Researcher: What surface does this nanobody cover on its target, calpastatin from Pseudomonadota?

The target sequence, possibly one domain of the protein, is: MGDLRRFVEAQAPVYATALAELKAGHKQSHWMWFVFPQLKALGRSSMAQFYGLHDLIEAHSYWSHPVLGPRLKECVLAVLEVPSKTAHEIFGSPDDLKFCSCLTLFEQVSPDECFGVALERFYGGRRDEKTMALSEDRPTR

The starting nanobody is: QVQLQESGGGLVQAGGSLRLSCAVSGIIFSPYIMYWYRQAPGKQRELVAIIAISGTTVYADSAKGRFTISRDNTKNTVYLQMDNLKPEDTAVYYCNAQTDLGSYWGQGTQVTVSS

The two are predicted to dock like this:
């Protein structure tokens, strides 16, 4: 289990820039790992391991965090408000796949929020199957 | 060509209700993700609500608990039910459809909430 401070600290110098790039519909700088986190088990790189969320419990903690949860929602809504672009056009490859993984994870955390709508708009309602499988194999709590 | 026409705006007293409609023509309605926005004088346009093809909804914090977005695919129409209206809800309300072909806007309908 990681310390959520790693996200707060990583975002602090770049969050305004990240949000502006999302609102413009074109990701240009490197913040994907800690703005749209995914499960640790999905990647092997040092960045994927450091910023990967361990499980649904840590994802719930991220969502409930008074800074990180509101920021995640703000970012997803900013992406949803980008007209006429695909996830690939906004994020490029492979960050468009990381966005899908993040949305899939946080839909499990909060199904009545913006995550499902974003999956419908950008991925035809498809979820990231690896994330679904890793989440379903976990005992709740 | 896709056309969107909002209706149902008007003058209402605080605490009252209005139901806005957005009629969509020129495209099969069910593939669209539909958005409601509003713009008050001198302010930036802001998101109010989104409804996905499946019927899944998202609300801005200002709208939660008071506004309900819905869609009727047989009429190609999206609705915004606005309850417990407040003077700060005064704005022009716009519907927006996101499709594979582009983004389409209506001309807007004025909602005025008197105190």
């Amino acid at each position: 289990m990681g310390d959520l401070r790693r996200f707060v600290e990583a975002q602090a110098p770049v969050y305004a820039t990240a949000l502006a790039e999302l609102k413009a519909g074109h990701k240009q700088s490197h913040w994907m790992w800690f703005v749209f986190p995914q499960l640790k088990a999905l990647g092997r790189s040092s960045m994927a391991q450091f910023y990967g969320l361990h499980d649904l419990i840590e994802a719930h903690s991220y969502w409930s965090h008074p800074v990180l949860g509101p920021r995640l929602k703000e970012c997803v809504l900013a992406v949803l408000e980008v007209p006429s672009k695909t996830a690939h056009e906004i994020f490029g490859s492979p960050d468009d796949l990381k966005f899908c993984s993040c949305l899939t994870l946080f839909e499990q955390v909060s199904p009545d929020e913006c995550f499902g709508v974003a999956l419908e708009r950008f991925y035809g309602g498809r979820r990231d199957e690896k994330t679904m499988a890793l989440s379903e194999d976990r005992p709740t709590r | 060509q896709v056309q969107l026409q909002e209706s149902g705006g008007g003058l209402v007293q605080a605490g009252g209700s209005l139901r806005l409609s957005c009629a969509v023509s020129g495209i099969i309605f069910s593939p669209y993700i539909m958005y409601w926005y509003r713009q008050a004088p001198g302010k930036q346009r802001e998101l109010v609500a989104i409804i996905a093809i499946s019927g899944t909804t998202v609300y801005a914090d200002s709208a939660k608990g008071r506004f309900t977005i819905s869609r009727d695919n047989t009429k190609n129409t999206v609705y915004l039910q606005m309850d417990n209206l407040k003077p700060e809800d005064t704005a022009v309300y716009y519907c927006n459809a996101q499709t594979d072909l582009g983004s389409y806007w209506g001309q807007g309908t004025q909602v005025t909430v008197s105190s």

Modeller: It covers two helical stretches and their adjoining loops, a mix of nonpolar and charged side chains. All structures and binding outcomes here come from computation, not measurement. Numbering runs sequentially along each chain, without an antibody scheme.

Researcher: Each variant changes the best nanobody so far, the parent sequence, and is compared with it. What does Y35R in CDR1 do?

Modeller: It is expected to hurt badly. Y35 lies against target L80 and hydrogen-bonds to its backbone and to target R121. The variant has no reliable pose, but arginine would remove the ring and plausibly repel that target arginine.

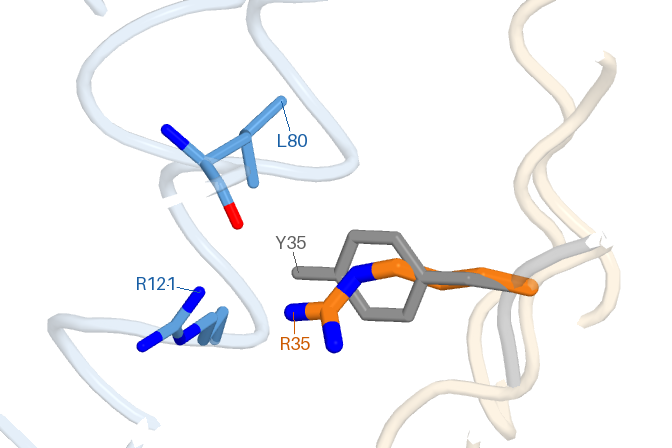
Y35R is overlaid on the parent pose near target L80 and R121, with the old side chain gray, the new orange and target residues blue. Here and below, any dashes link polar atoms that lie close in one sampled model; the description keeps to bonds found in a majority of the models.

Researcher: What about Y35I, with G102K in CDR3?

Modeller: Computed binding goes down sharply. K102 gains a backbone hydrogen bond to target S84, but I35 makes no lasting contact, and binder I50 loses target L80. Both replacements of Y35 suggest that its ring and hydroxyl matter, though K102 may contribute here.

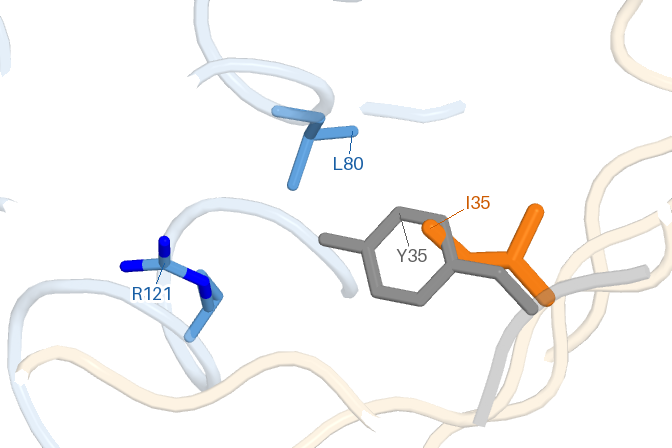
Y35I is shown with target L80 and R121.

Researcher: And I33V, in CDR1?

Modeller: The modelled interface improves, and I33V is carried forward. Valine rests against target R121 as isoleucine does, while a salt bridge between binder K64 and target E113 disappears. These contacts do not explain the gain.

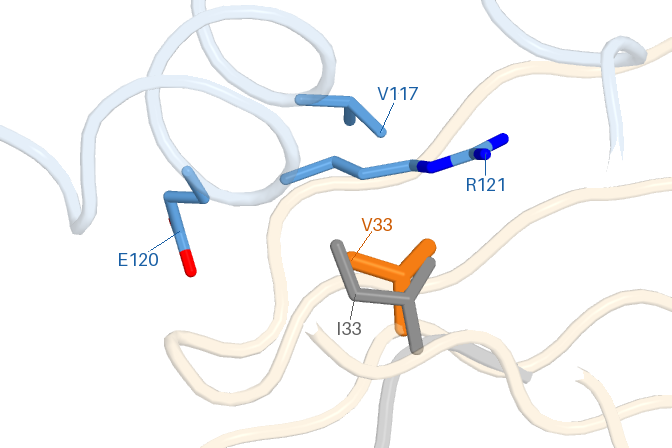
I33V is shown with target V117, E120 and R121.

Researcher: How does V33A fare alongside L101Y in CDR3?

Modeller: The variant is predicted to bind far worse, and cannot be placed with confidence. V33 contacts target R121, whereas L101 has no steady partner. Alanine may be too short to keep that packing, but the changes are not separated.

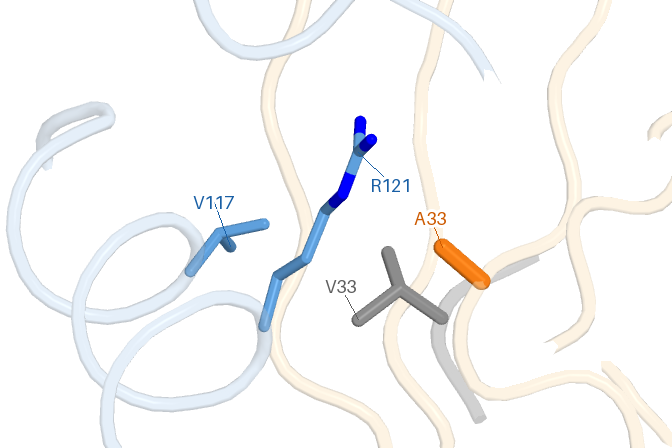
V33A appears beside target V117 and R121.

Researcher: What happens with S103W in CDR3?

Modeller: The modelled interface deteriorates severely. The backbone of S103 hydrogen-bonds to target S84, and with tryptophan no dependable pose emerges. Its large ring may not fit beside that target loop.

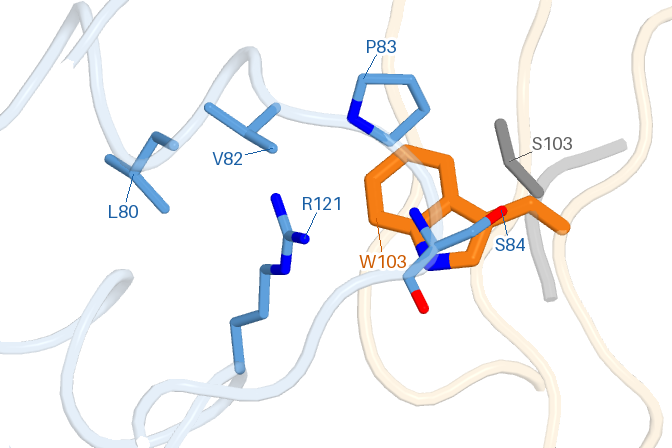
S103W is drawn with target L80, V82, P83, S84 and R121.

Researcher: And G102F with S103D?

Modeller: Computed binding goes down. G102 grazes target S84, while F102 finds no stable partner. D103 packs against and hydrogen-bonds to that serine, but the nanobody shifts. Although V33 gains target E120, hydrogen bonds vanish from framework Y37 to target E81 and from binder Q98 to the target S84 backbone, which may outweigh the gains.

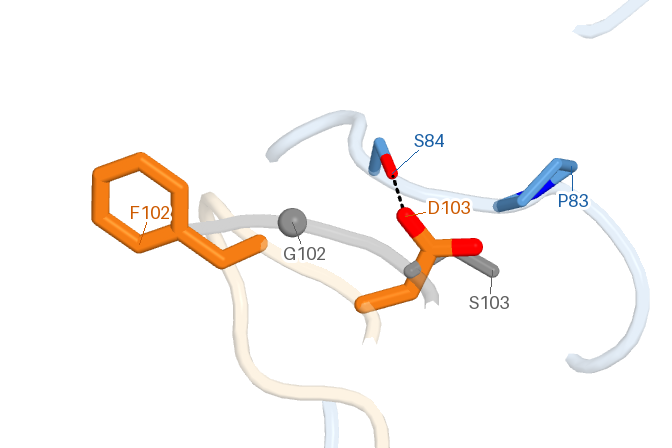
S103D and G102F appear with target P83 and S84.

Researcher: What about T56I in CDR2 with T99R in CDR3?

Modeller: This variant is predicted to bind better and becomes the parent sequence. I56 keeps threonine's contact with target V117 and adds target D112, while R99 brushes target R121, where T99 has no steady contact. The pose moves: V33 gains packing with target E120 and Y35 with target R121, and Y37 switches its hydrogen bond to the backbone of target E81. Target E120 loses packing from binder A52 and a hydrogen bond from binder S54. The extra packing may explain the gain, but neither change can be credited alone.

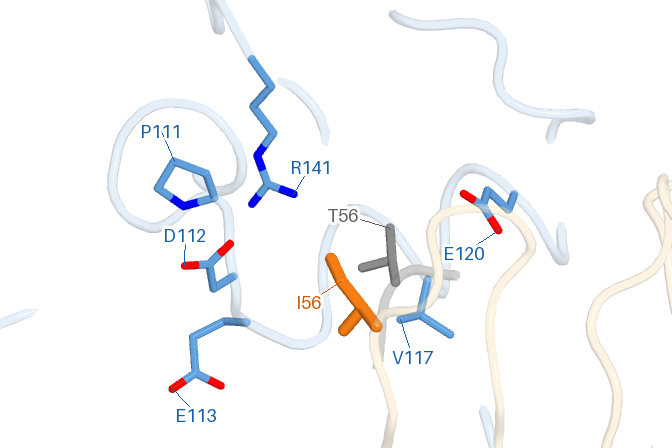
T56I is shown with target P111, D112, E113, V117, E120 and R141.

Researcher: What follows from I56G with R99T?

Modeller: Computed binding is about unchanged, so the parent sequence stays. G56 only skims target V117, and T99 has no regular partner. The contacts just gained by V33, Y35 and Y37 revert, while A52 regains target E120 and binder V58 packs against target C114. The shifted pose seems to compensate, so a large side chain at position 56 appears optional.

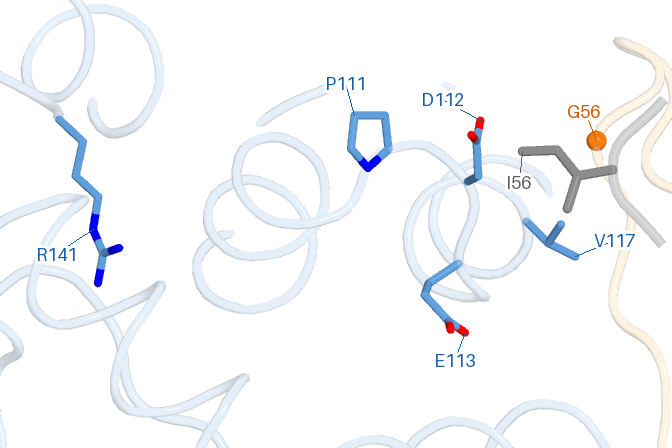
I56G is shown with target P111, D112, E113, V117 and R141.

Researcher: How does V33M do?

Modeller: It is expected to hurt. Methionine keeps target R121 but loses target E120. The nanobody shifts, making some new contacts but losing Y35 packing with target R121 and Y37 packing with target P83. Since valine also outperforms isoleucine, this site seems to prefer a compact side chain.

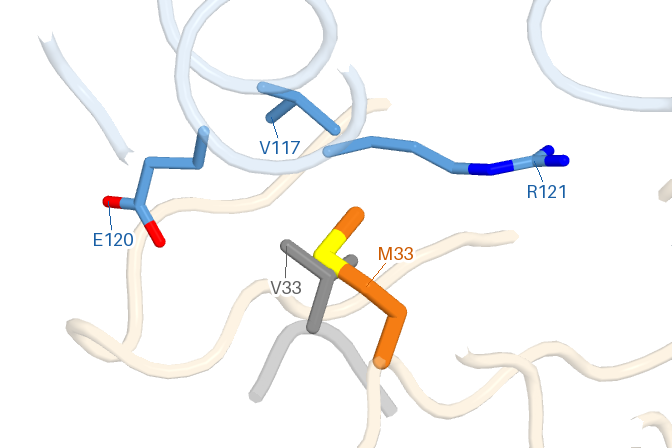
V33M appears with target V117, E120 and R121.

Researcher: And D100S, in CDR3?

Modeller: Computed binding goes down steeply. D100 forms a salt bridge with target R126, shares a backbone-to-backbone hydrogen bond with target R121, and nestles against target F122, Y123 and G124. Serine makes only glancing contacts. The carboxylate probably anchors this loop, holding its backbone in place too.

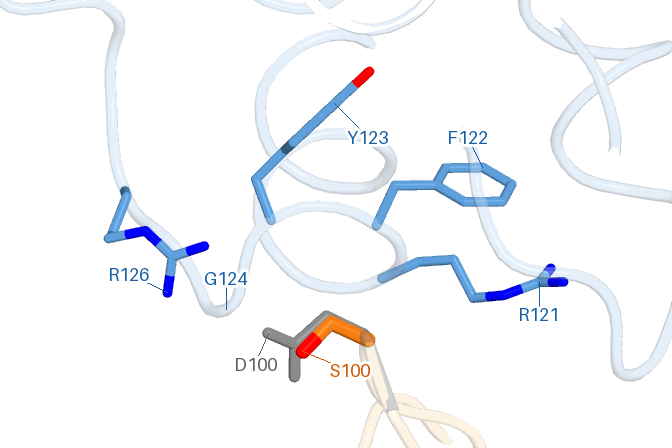
D100S is drawn with target R121, F122, Y123, G124 and R126.

Researcher: What about S54G in CDR2 with R99Y?

Modeller: The modelled interface deteriorates greatly. Position 54 loses its backbone hydrogen bond to target E120, and Y99 lacks even arginine's light contact. The pose shifts, trading some V33 and Y35 packing for contacts by Y37 and A52. Glycine could make the same backbone bond, so its flexibility may be the problem, though Y99 could share the blame.

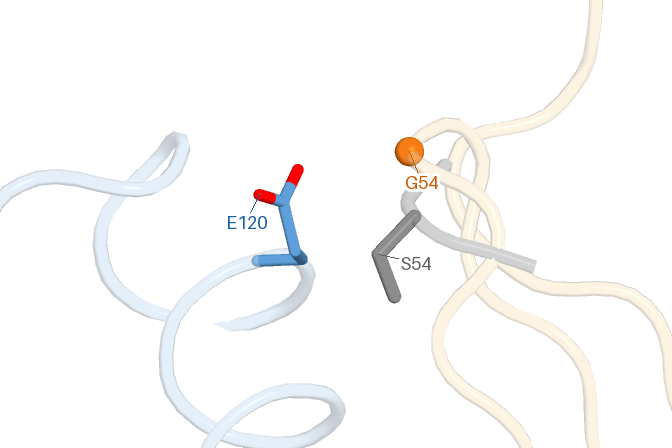
S54G is shown beside target E120.

Researcher: What does V58I in CDR2 do together with L101Y?

Modeller: The pair is expected to help, and both enter the parent sequence. V58 only just reaches target L77, C114 and V117, whereas I58, a carbon larger, packs against this nonpolar patch. Y101, like leucine, has no persistent target contact. Better filling of the patch is the likely reason, although no variant isolates it.

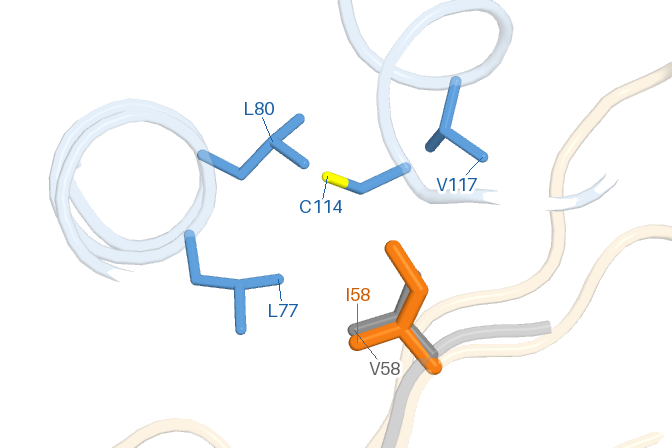
V58I is shown with target L77, L80, C114 and V117.

Researcher: And S54M with S103K?

Modeller: That variant is predicted to bind much worse. K103 still packs against target S84, with a hydrogen bond now to its backbone, but M54 loses the backbone bond to target E120. Y35 also stops packing against target L80, and I56 against target D112. Both variants replacing S54 lose the same bond, hinting that serine supports the loop's shape, but each carries another change.

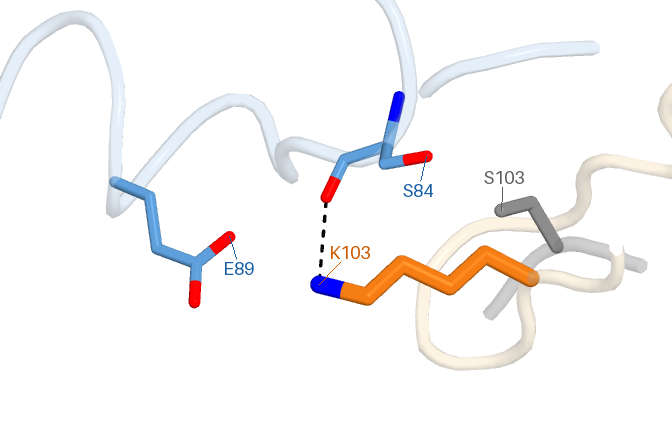
S103K appears with target S84 and E89.

Researcher: How do I53N and I56N, both in CDR2, fare?

Modeller: Computed binding goes down. N53 retains the backbone hydrogen bond to target E120 but not the packing, and N56 merely grazes target P111 and V117. Some contacts form elsewhere, yet framework Y37 and L47 lose their hydrogen bonds to target E81. Polar amides probably replace isoleucine's packing poorly, since even charged target residues offer hydrocarbon surface.

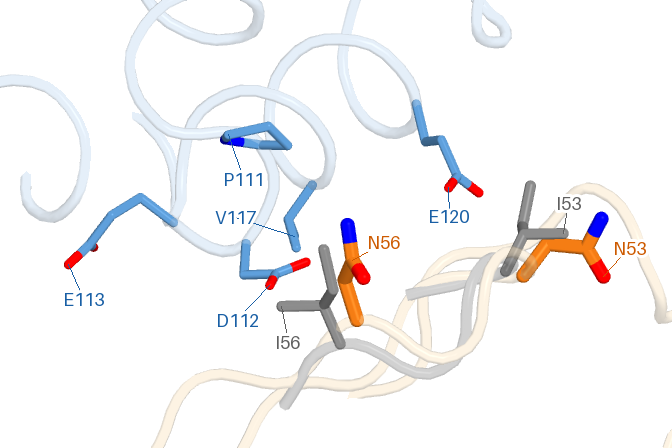
I56N and I53N are drawn with target P111, D112, E113, V117 and E120.

Researcher: What about V33D, with Q98E in CDR3?

Modeller: They are expected to hurt greatly, and the pose becomes uncertain. In the parent sequence, both positions pack against target R121, and Q98 hydrogen-bonds to it and to the target S84 backbone. Acids might seem suited to arginine, but burying charge is costly, and nearby target E120 may repel D33.

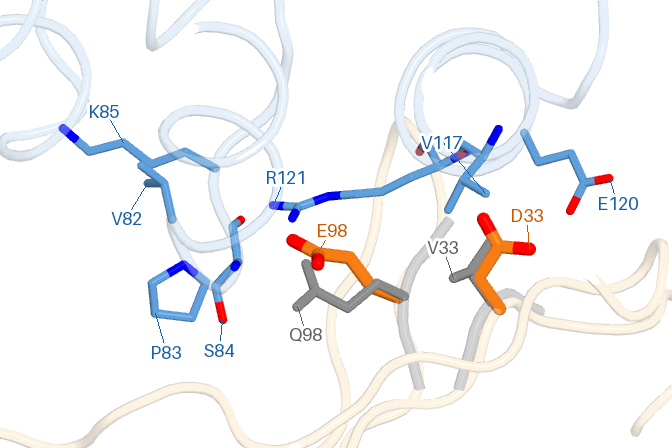
Q98E and V33D are overlaid on the parent pose near target V82, P83, S84, K85, V117, E120 and R121.

Researcher: And A52L, in CDR2?

Modeller: It is predicted to bind far worse. A52 sits against target V117, and leucine yields no trustworthy pose. There is probably room for little more than a methyl group.

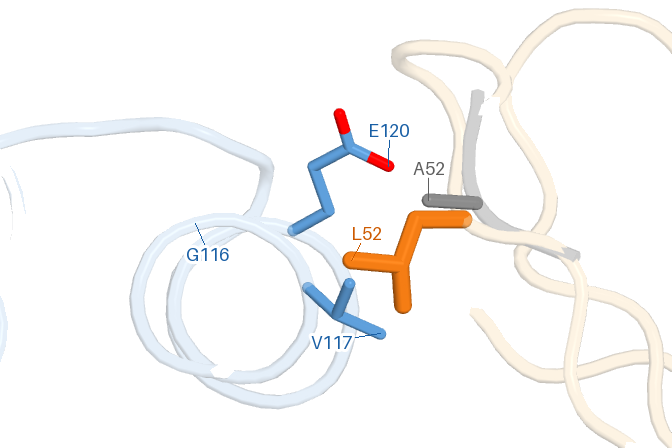
A52L is overlaid on the parent pose near target G116, V117 and E120.

Researcher: What does Q98R do?

Modeller: The modelled interface deteriorates sharply. Arginine hydrogen-bonds to the backbones of target L80 and E81, but gives up glutamine's bonds to target S84 and R121 and brings positive charge close to the latter. The pose shifts, costing V33 and Y37 contacts. Repulsion and displacement plausibly outweigh the new bonds.

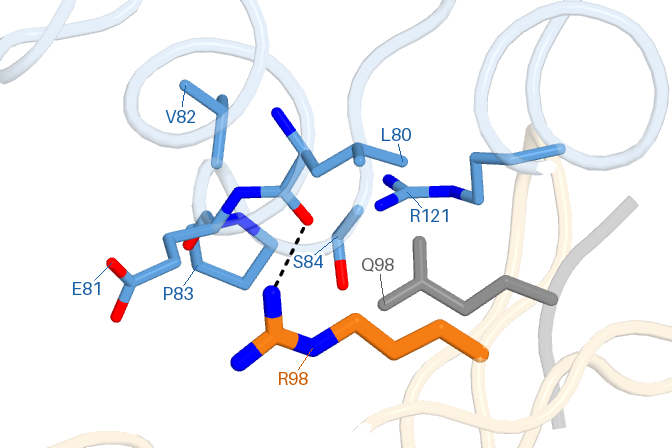
Q98R is shown with target L80, E81, V82, P83, S84 and R121.

Researcher: Which design is best overall?

Modeller: The one carrying I33V, T56I, V58I, T99R and L101Y. It is predicted to bind far better than the start, with a confidently modelled interface.

Its sequence is: QVQLQESGGGLVQAGGSLRLSCAVSGIIFSPYVMYWYRQAPGKQRELVAIIAISGITIYADSAKGRFTISRDNTKNTVYLQMDNLKPEDTAVYYCNAQRDYGSYWGQGTQVTVSS

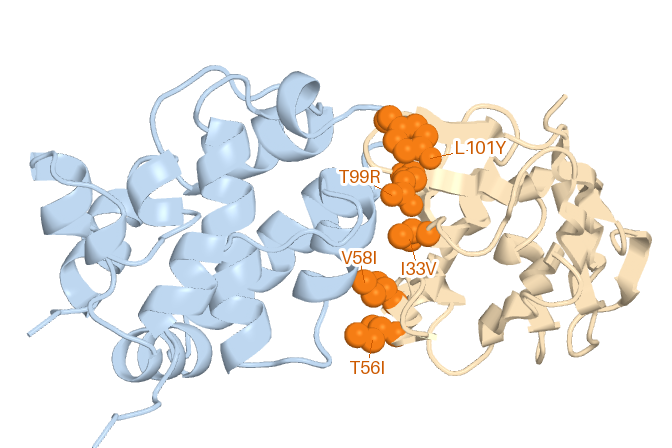
The final complex shows the target in pale blue, the binder in pale orange and side chains that differ from the start as orange spheres.

Researcher: So what does this target want from a binder?

Modeller: The predictions favor keeping the polar anchors: Y35 for target L80 and R121, neutral Q98 for target S84 and R121, and acidic D100 for target R126. Framework Y37, L47 and W105 cover target E81, P83 and S84, although no variant changes them.

Around these, they favor nonpolar side chains sized to fit: compact V33 against target E120 and R121, tiny A52 against target V117, and I58 on the patch of target L77, C114 and V117. Paired changes tentatively support I53 and S54 beside target E120. Isoleucine suits binder position 56 without appearing essential, and small S103 suits the spot beside target S84.

They disfavor charge at binder positions 33, 35 and 98, all near target R121, along with bulk at 52 or 103 and loss of the tyrosine at 35 or the carboxylate at 100.